# Reading the interface of a minibinder against a DUF5753 protein

The target was a DUF5753 domain-containing protein.

Target sequence: MYAYECRAVPGLLQPEGYARAVFERNLPPLAQEQIERQVCARLERQDLLASQPNTAFSFVIEQGVLERRVGGTTVAGEVIDHLLRVGQRHNIEIQLMPLQQEDHCGIEGHMYLAETPTHQWIGYTEGQRSSNLITAPNDLSVLLQRYGKLRSQALDCRATVSLLEQMRGAL

Starting minibinder sequence: SKRVLRQMLELADLFAEPISDPKIMRQVGQALIKAAAQVYSGEELKEMAKEIEKRANKQAQEIIEYNEALRQ

Backbone model:
């Protein structure tokens, strides 16, 4: 599964404090009981990462997503610590897109791409009030090319760990 | 087989996380059934399609309930 995120930490990578901060800031507001339900559901869905050791996951996250420190300094630290821990798994690659990328090809926004167990691809993109499921081969070919470029433009996994550790120390 | 079905259901659950439109979540279900149809047919495909659709509709219903909670 490939995921490029430019606005938020991917839901599959959100520790509890970040997930709670996201739902607490939702507009229109959620009732407290609904916040708890949504946090629990998101954390349970993350068990899919642990249960699929033979599935390759690649995440490209804009450095700016982490610099916003959604939820405050304590939550920002929790996010970084969580990314460092999850990124140690051999089937999970986490890469940061640096703040300064002059040739950035991800201007159109986030994307999610997955290969099914029968070797067909599906893609998903979403704006604030619009969303598209992408199944046409020509459109998927374009998205896969864009993701390949994003992956190439991002810091490699080693440089990503070093930057995450630097950001953690600056909190 | 059962392994492929489990992987299809897990993929539906992974895609449910970013999706905010229940219509798109049901379309994920249909796309997975189409993908299964490339390999499976007959009774096996019918059983897989039933389970895939059930999972996608469950996820779509959770999206509907979330969206309704925003209006309260």
């Amino acid at each position: 599964m490939y995921a490029y995120e430019c606005r938020a930490v991917p839901g599959l990578l959100q520790p509890e404090g970040y997930a709670r901060a996201v739902f607490e800031r939702n507009l229109p507001p959620l009732a407290q009981e609904q916040i708890e339900r949504q946090v629990c559901a998101r954390l349970e869905r993350q068990d899919l990462l642990a249960s699929q050791p033979n599935t390759a996951f690649s995440f490209v996250i804009e450095q700016g997503v982490l610099e916003r420190r959604v939820g405050g300094t304590t939550v920002a630290g929790e996010v970084i610590d969580h990314l460092l821990r999850v990124g140690q798994r051999h089937n999970i690659e986490i890469q940061l897109m640096p703040l300064q990328q002059e040739d950035h090809c991800g201007i159109e926004g986030h994307m999610y791409l997955a290969e099914t167990p029968t070797h067909q691809w599906i893609g998903y993109t979403e704006g604030q009030r619009s969303s598209n499921l992408i199944t046409a081969p020509n459109d998927l070919s374009v998205l896969l090319q864009r993701y390949g470029k994003l992956r190439s433009q991002a810091l490699d996994c080693r440089a990503t760990v070093s930057l995450l550790e630097q950001m953690r120390g600056a909190l | 087989s059962k392994r492929v079905l489990r992987q299809m259901l897990e993929l539906a659950d992974l895609f449910a996380e970013p999706i905010s439109d229940p219509k798109i979540m049901r379309q994920v279900g249909q796309a997975l059934i189409k993908a299964a149809a490339q390999v499976y047919s007959g009774e096996e495909l019918k059983e897989m399609a039933k389970e895939i659709e059930k999972r996608a509709n469950k996820q779509a219903q959770e999206i509907i309930e979330y969206n309704e909670a925003l209006r309260q």

All structures and effects described here were predicted by computer and judged at the binding interface, not measured in the laboratory.

## The arginine patch and the face of helix 2

The first mutant of the binder, E17K/L32K/A35G, fell far below the starting design in predicted affinity. It had no reliable bound pose, so only the old contacts offered clues. E17, on helix 1, had formed a salt bridge with target R42 and lain against target G11 and R45, where a lysine would probably be repelled. On helix 2, L32K put a charge near target I122, while A35G removed a methyl group nestled against target T116 and Q120. Any of these could have contributed.

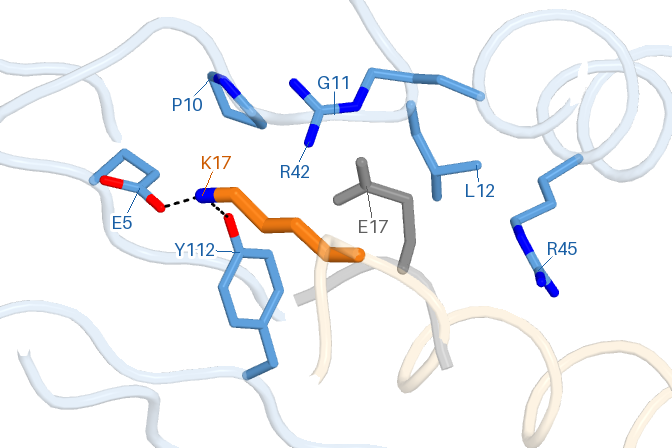
E17K is shown with the old side chain in gray, the new one in orange, and target residues including G11, R42 and R45 in blue. Each close-up shows one of several predicted models, with close polar atoms joined by dashes; the text follows the consensus of the predictions, so the two can differ.

With A31P/Q38R/A69E, predicted affinity again dropped steeply from the start, and the binder could not be placed with confidence. A31 had only grazed target I122, L133 and T135, but it lay within helix 2, and proline lacks the amide hydrogen that a helix needs. Distortion was therefore a plausible cause, although the other mutations could have disturbed the contacts of binder Q38 with target Q120 and binder A69 with target Q34.

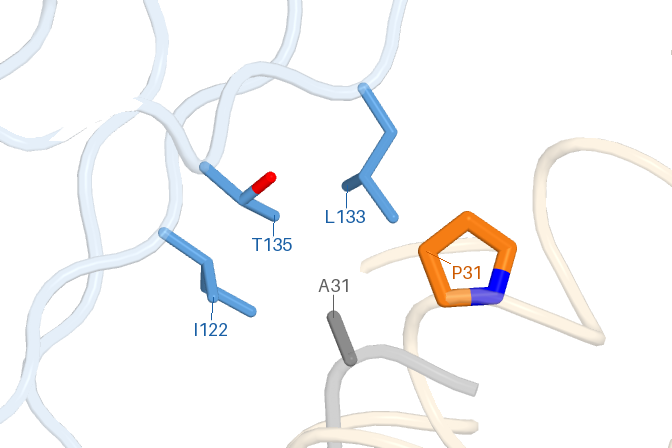
A31P is shown beside target I122, L133 and T135.

R3E/E17D/S20N raised predicted affinity greatly and became the current lead. The shorter D17 kept its salt bridge to target R42 and added one to R45. In the loop after helix 1, N20 gave up serine's hydrogen bond to target E126 and merely brushed target Y124, while position 3 made no lasting contact in either form. The new salt bridge was a tempting explanation, but the mutations arrived together and none could be credited alone.

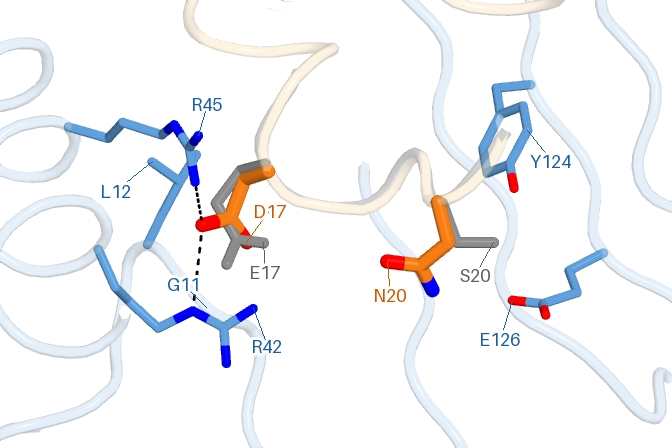
E17D and S20N appear with target residues including R42, R45, Y124 and E126.

D17E/P18V/E62K left predicted affinity about level with the current lead and was not kept. Glutamate at 17 reached the same target arginines, and valine took over proline's loop contacts with target Y112 and Y124. Position 62, on helix 3, hardly met target R45 with either charge. Binder E10 lost contact with target L48, and binder A69 with target Q34, at no evident net cost.

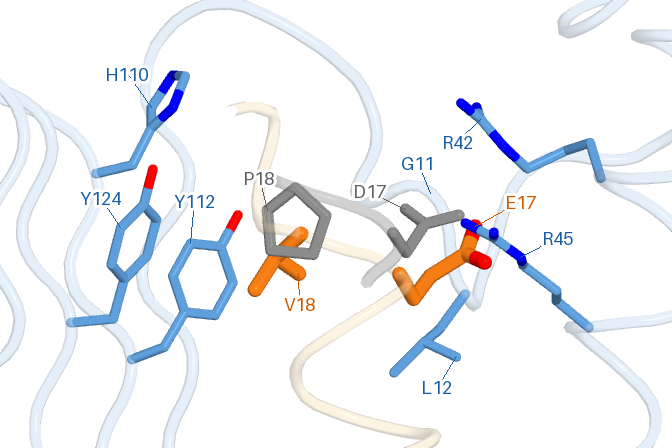
D17E and P18V are drawn near target R42, R45, Y112 and Y124.

## The edges of the helices and their nonpolar contacts

The next mutant, V4I/L32D/A36P, brought a large fall in predicted affinity and gave no dependable pose. In the current lead, V4 rested on target P117 and L32 on target I122, while A36 skimmed target T118. Isoleucine at 4 was chemically a mild change. Likelier culprits were the aspartate, which put a charge at a hydrophobic contact, and another proline inside helix 2.

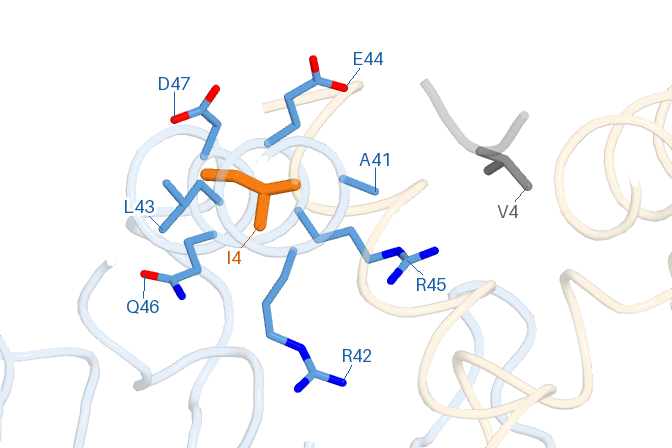
V4I is overlaid on the earlier design's pose, with target residues A41 through D47 drawn.

For D13S/A36S, predicted affinity also fell sharply, and the binding arrangement became uncertain. D13 had made only glancing contact with target R45 and L48, as had A36 with target T118, so the contacts did not explain the size of the loss. Serine favors helices less than alanine does, and an acid near target R45 may have helped at a distance, but both ideas remained conjecture.

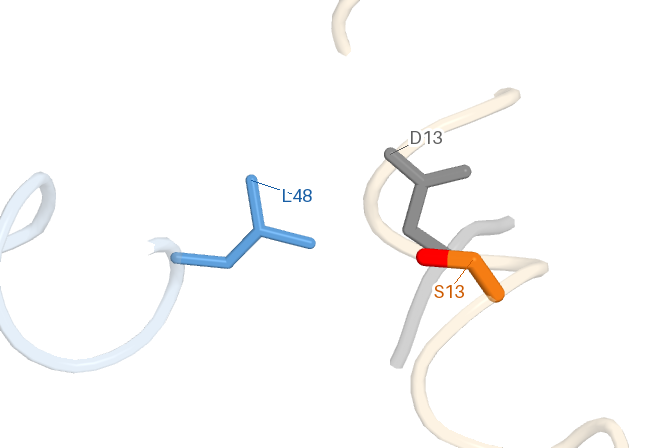
D13S is shown next to target L48.

Y40K/E65Q/Y66A lowered predicted affinity by a wide margin, leaving no trustworthy pose. On helix 3, E65 had formed a salt bridge with target R37, and Y66 had hydrogen-bonded to target N26 while lying against target L30 and Q38. Glutamine removed the charge and alanine the ring, which together may have loosened this helix's hold. The loop residue Y40 had scarcely reached target T118, though its replacement could not be cleared of blame.

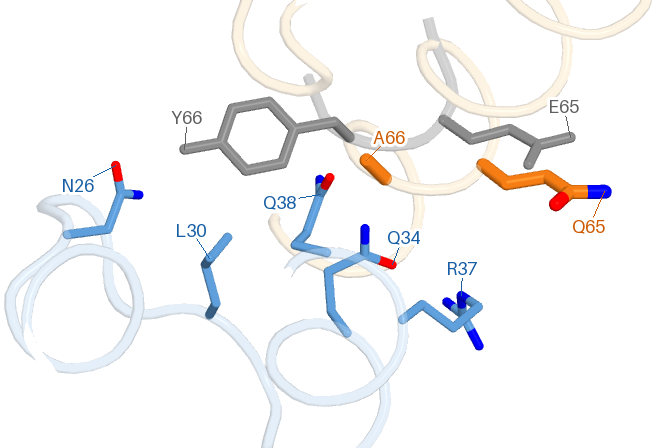
Y66A and E65Q appear with target N26, L30, Q34, R37 and Q38.

After I19L/V28A/A31D, predicted affinity was far below that of the current lead, and no convincing complex emerged. The loop residue I19 had touched target Y124, while V28 and A31 on helix 2 had met target L133 and I122, respectively. Shrinking the valine and replacing the alanine with an acid probably suited those hydrophobic strand residues poorly, because a carboxylate is costly to pull out of water without a polar partner.

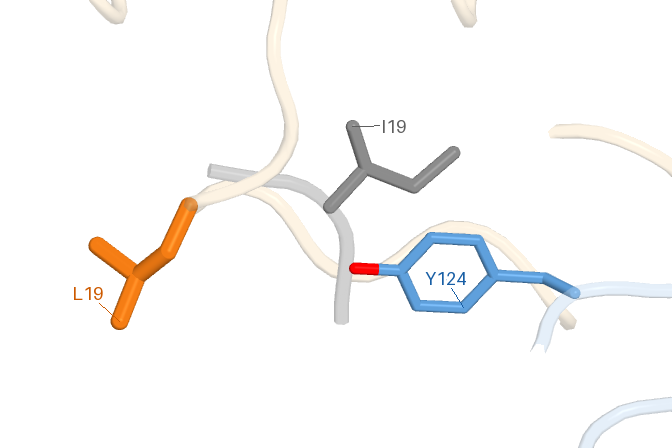
I19L is superimposed on the earlier design's pose beside target Y124.

## Along helix 1 and across to helix 3

D17E/P18V, this time without E62K, produced no appreciable change in predicted affinity, and the current lead stood. E17 again formed salt bridges with target R42 and R45, and V18 lay against target Y112 and Y124. The similar outcomes with and without E62K suggested that the charge at 62 mattered little in this background.

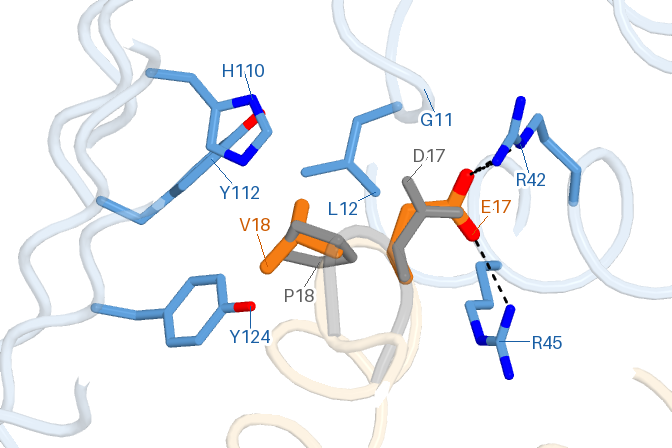
D17E and P18V are shown among target residues including G11, R42, R45, Y112 and Y124.

With E10W/D17E, predicted affinity rose, and this mutant became the current lead, carrying R3E and S20N forward. E10 had touched target L48 and hydrogen-bonded to target Q52. Tryptophan lost that bond but stayed against both residues, reached target F57, and hydrogen-bonded to target S51 and the backbone of L48. Its broad ring, bearing an NH donor, seemed well matched to this partly nonpolar, partly polar patch.

Meanwhile, the restored E17 touched target L12 and kept the salt bridge to R42, though not to R45. Binder D13 settled against target L48, and binder L14 lost target F57. Since the earlier mutants containing D17E had been neutral, tryptophan was the likelier source of the gain, but it was never tested alone.

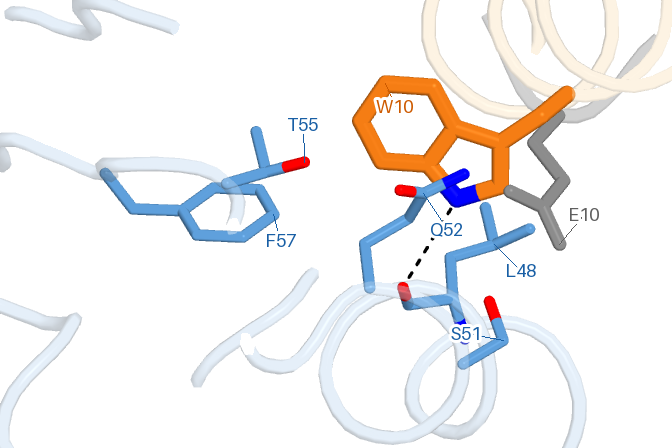
E10W is drawn with target L48, S51, Q52, T55 and F57.

A12V/Y66F held predicted affinity roughly steady and was not adopted. Position 12 had no persistent target contact before or after. F66 stayed against target L30 and Q38 but lost tyrosine's contact with target F23, suggesting that the ring mattered more than its hydroxyl. Elsewhere, binder L32 replaced binder A35 against target T116, and a salt bridge between binder E62 and target R45 disappeared.

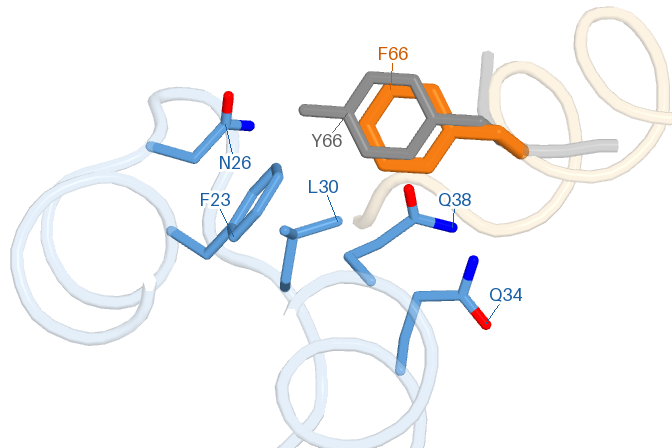
Y66F appears beside target F23, N26, L30, Q34 and Q38.

A12V/E17D/Y66F made predicted affinity fall. It differed from the previous mutant only by E17D, which made the comparison unusually informative. Aspartate kept the salt bridge to target R42 but no longer lay against target G11, L12 and R45, and F66 also lost target L30. Glutamate's extra methylene apparently helped it fill the site here. Because D17 had served well in an earlier lead, this preference seemed to depend on the surrounding sequence, perhaps on W10.

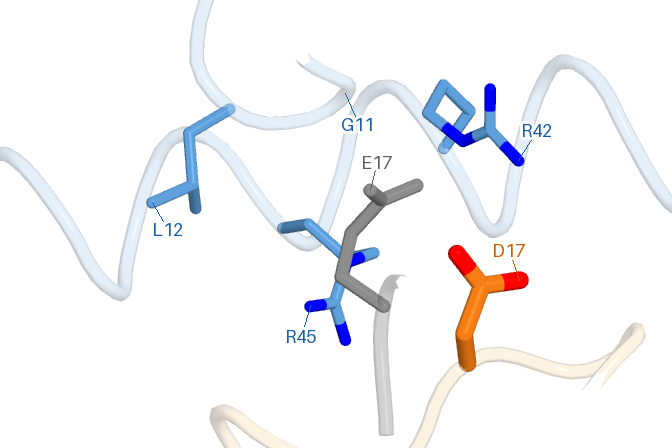
E17D is shown with target G11, L12, R42 and R45.

## The target's strands and the P117–T118 loop

L11K/F15W/Q38L sent predicted affinity far below the current lead's. K11 traded leucine's contact with target T116 for one with P117 and a hydrogen bond to the backbone of target E115. W15 retained target A114, I122 and Y124 and spread onto M1, Y112, L113 and G123, while binder L38 stayed on target Q120.

Other contacts appeared too, including a backbone hydrogen bond between binder A16 and target R45. However, binder V4, M8 and L14 lost target P117, T116 and L48, respectively. The bulkier ring or the new charge may have unseated helix 1, so that a longer roster of neighbors did not mean a better fit.

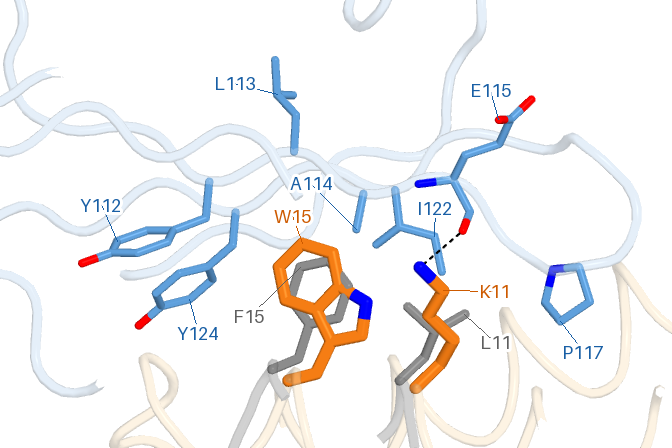
F15W and L11K are drawn with target residues including A114, E115, P117, I122 and Y124.

For E17D/V39A, the fall in predicted affinity was large. D17 once more kept only its salt bridge to target R42. At the end of helix 2, alanine barely reached target T118, on which valine had rested, and binder A31 lost target I122. The drop exceeded that of A12V/E17D/Y66F, suggesting that trimming V39 carried a cost of its own.

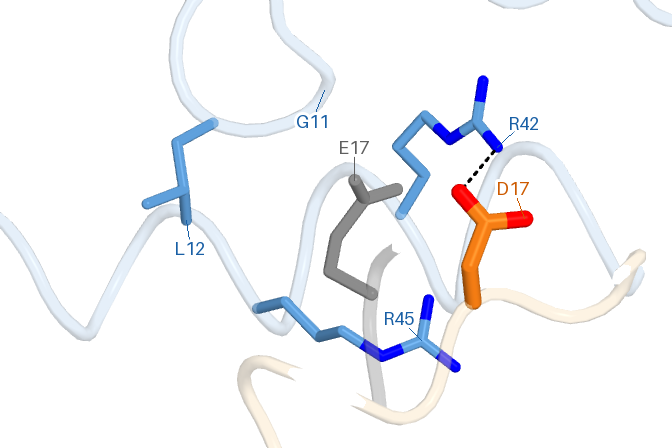
E17D appears alongside target G11, L12, R42 and R45.

F15V/P18M/A35S reduced predicted affinity. V15 lost all of phenylalanine's contacts with target A114, I122 and Y124, while M18 kept target Y112 but exchanged Y124 for M1 and L12. S35 added hydrogen bonds to target T116 and T118. Among other shifts, binder A31 and L32 both left target I122, and binder V4 left target P117. The new hydrogen bonds probably could not make up for the lost hydrophobic cover over the strands.

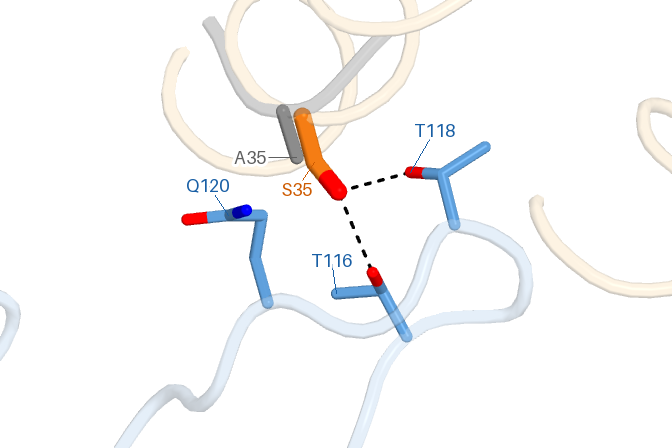
A35S is shown with target T116, T118 and Q120.

## What this target wants from a binder

The best design overall came from the E10W/D17E mutant. With position 17 back at glutamate, it differed from the start by R3E/E10W/S20N, and it had far higher predicted affinity and a confidently modelled interface.

Final sequence: SKEVLRQMLWLADLFAEPINDPKIMRQVGQALIKAAAQVYSGEELKEMAKEIEKRANKQAQEIIEYNEALRQ

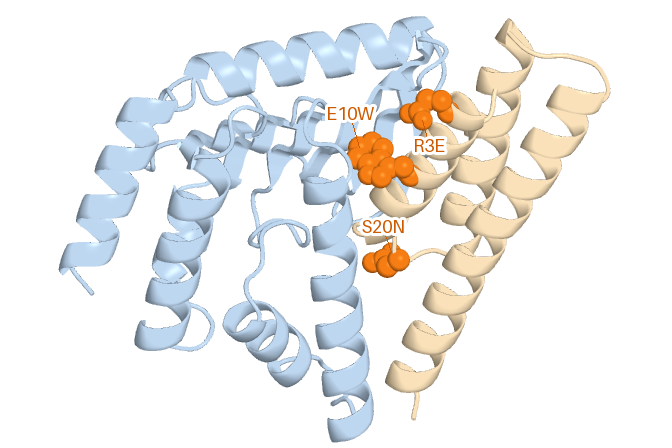
The whole final complex shows the target in pale blue and the binder in pale orange, with side chains that differ from the start as orange spheres.

On helix 1, the predictions favored tryptophan at 10 against target L48, S51 and F57, leucines at 11 and 14, and phenylalanine at 15 over target A114, I122 and Y124. They favored an acid at 17 beside target R42 and R45, preferably glutamate once W10 was present, and accepted proline or valine at 18. E3 and N20 accompanied the large gain, but their roles remained unresolved.

On helix 2, the favored face was nonpolar, with V28, A31 and L32 against target L133 and I122, and A35 and V39 by target T118. On helix 3, either tyrosine or phenylalanine served at 66.

The predictions disfavored mutants with prolines inside helix 2, charges at 11, 31 or 32, lysine at 17, a larger or smaller residue at 15, paired serines at 13 and 36, or alanine at 28, 39 or 66. Each of these warnings came from combined mutations, so none established the cost of a single substitution.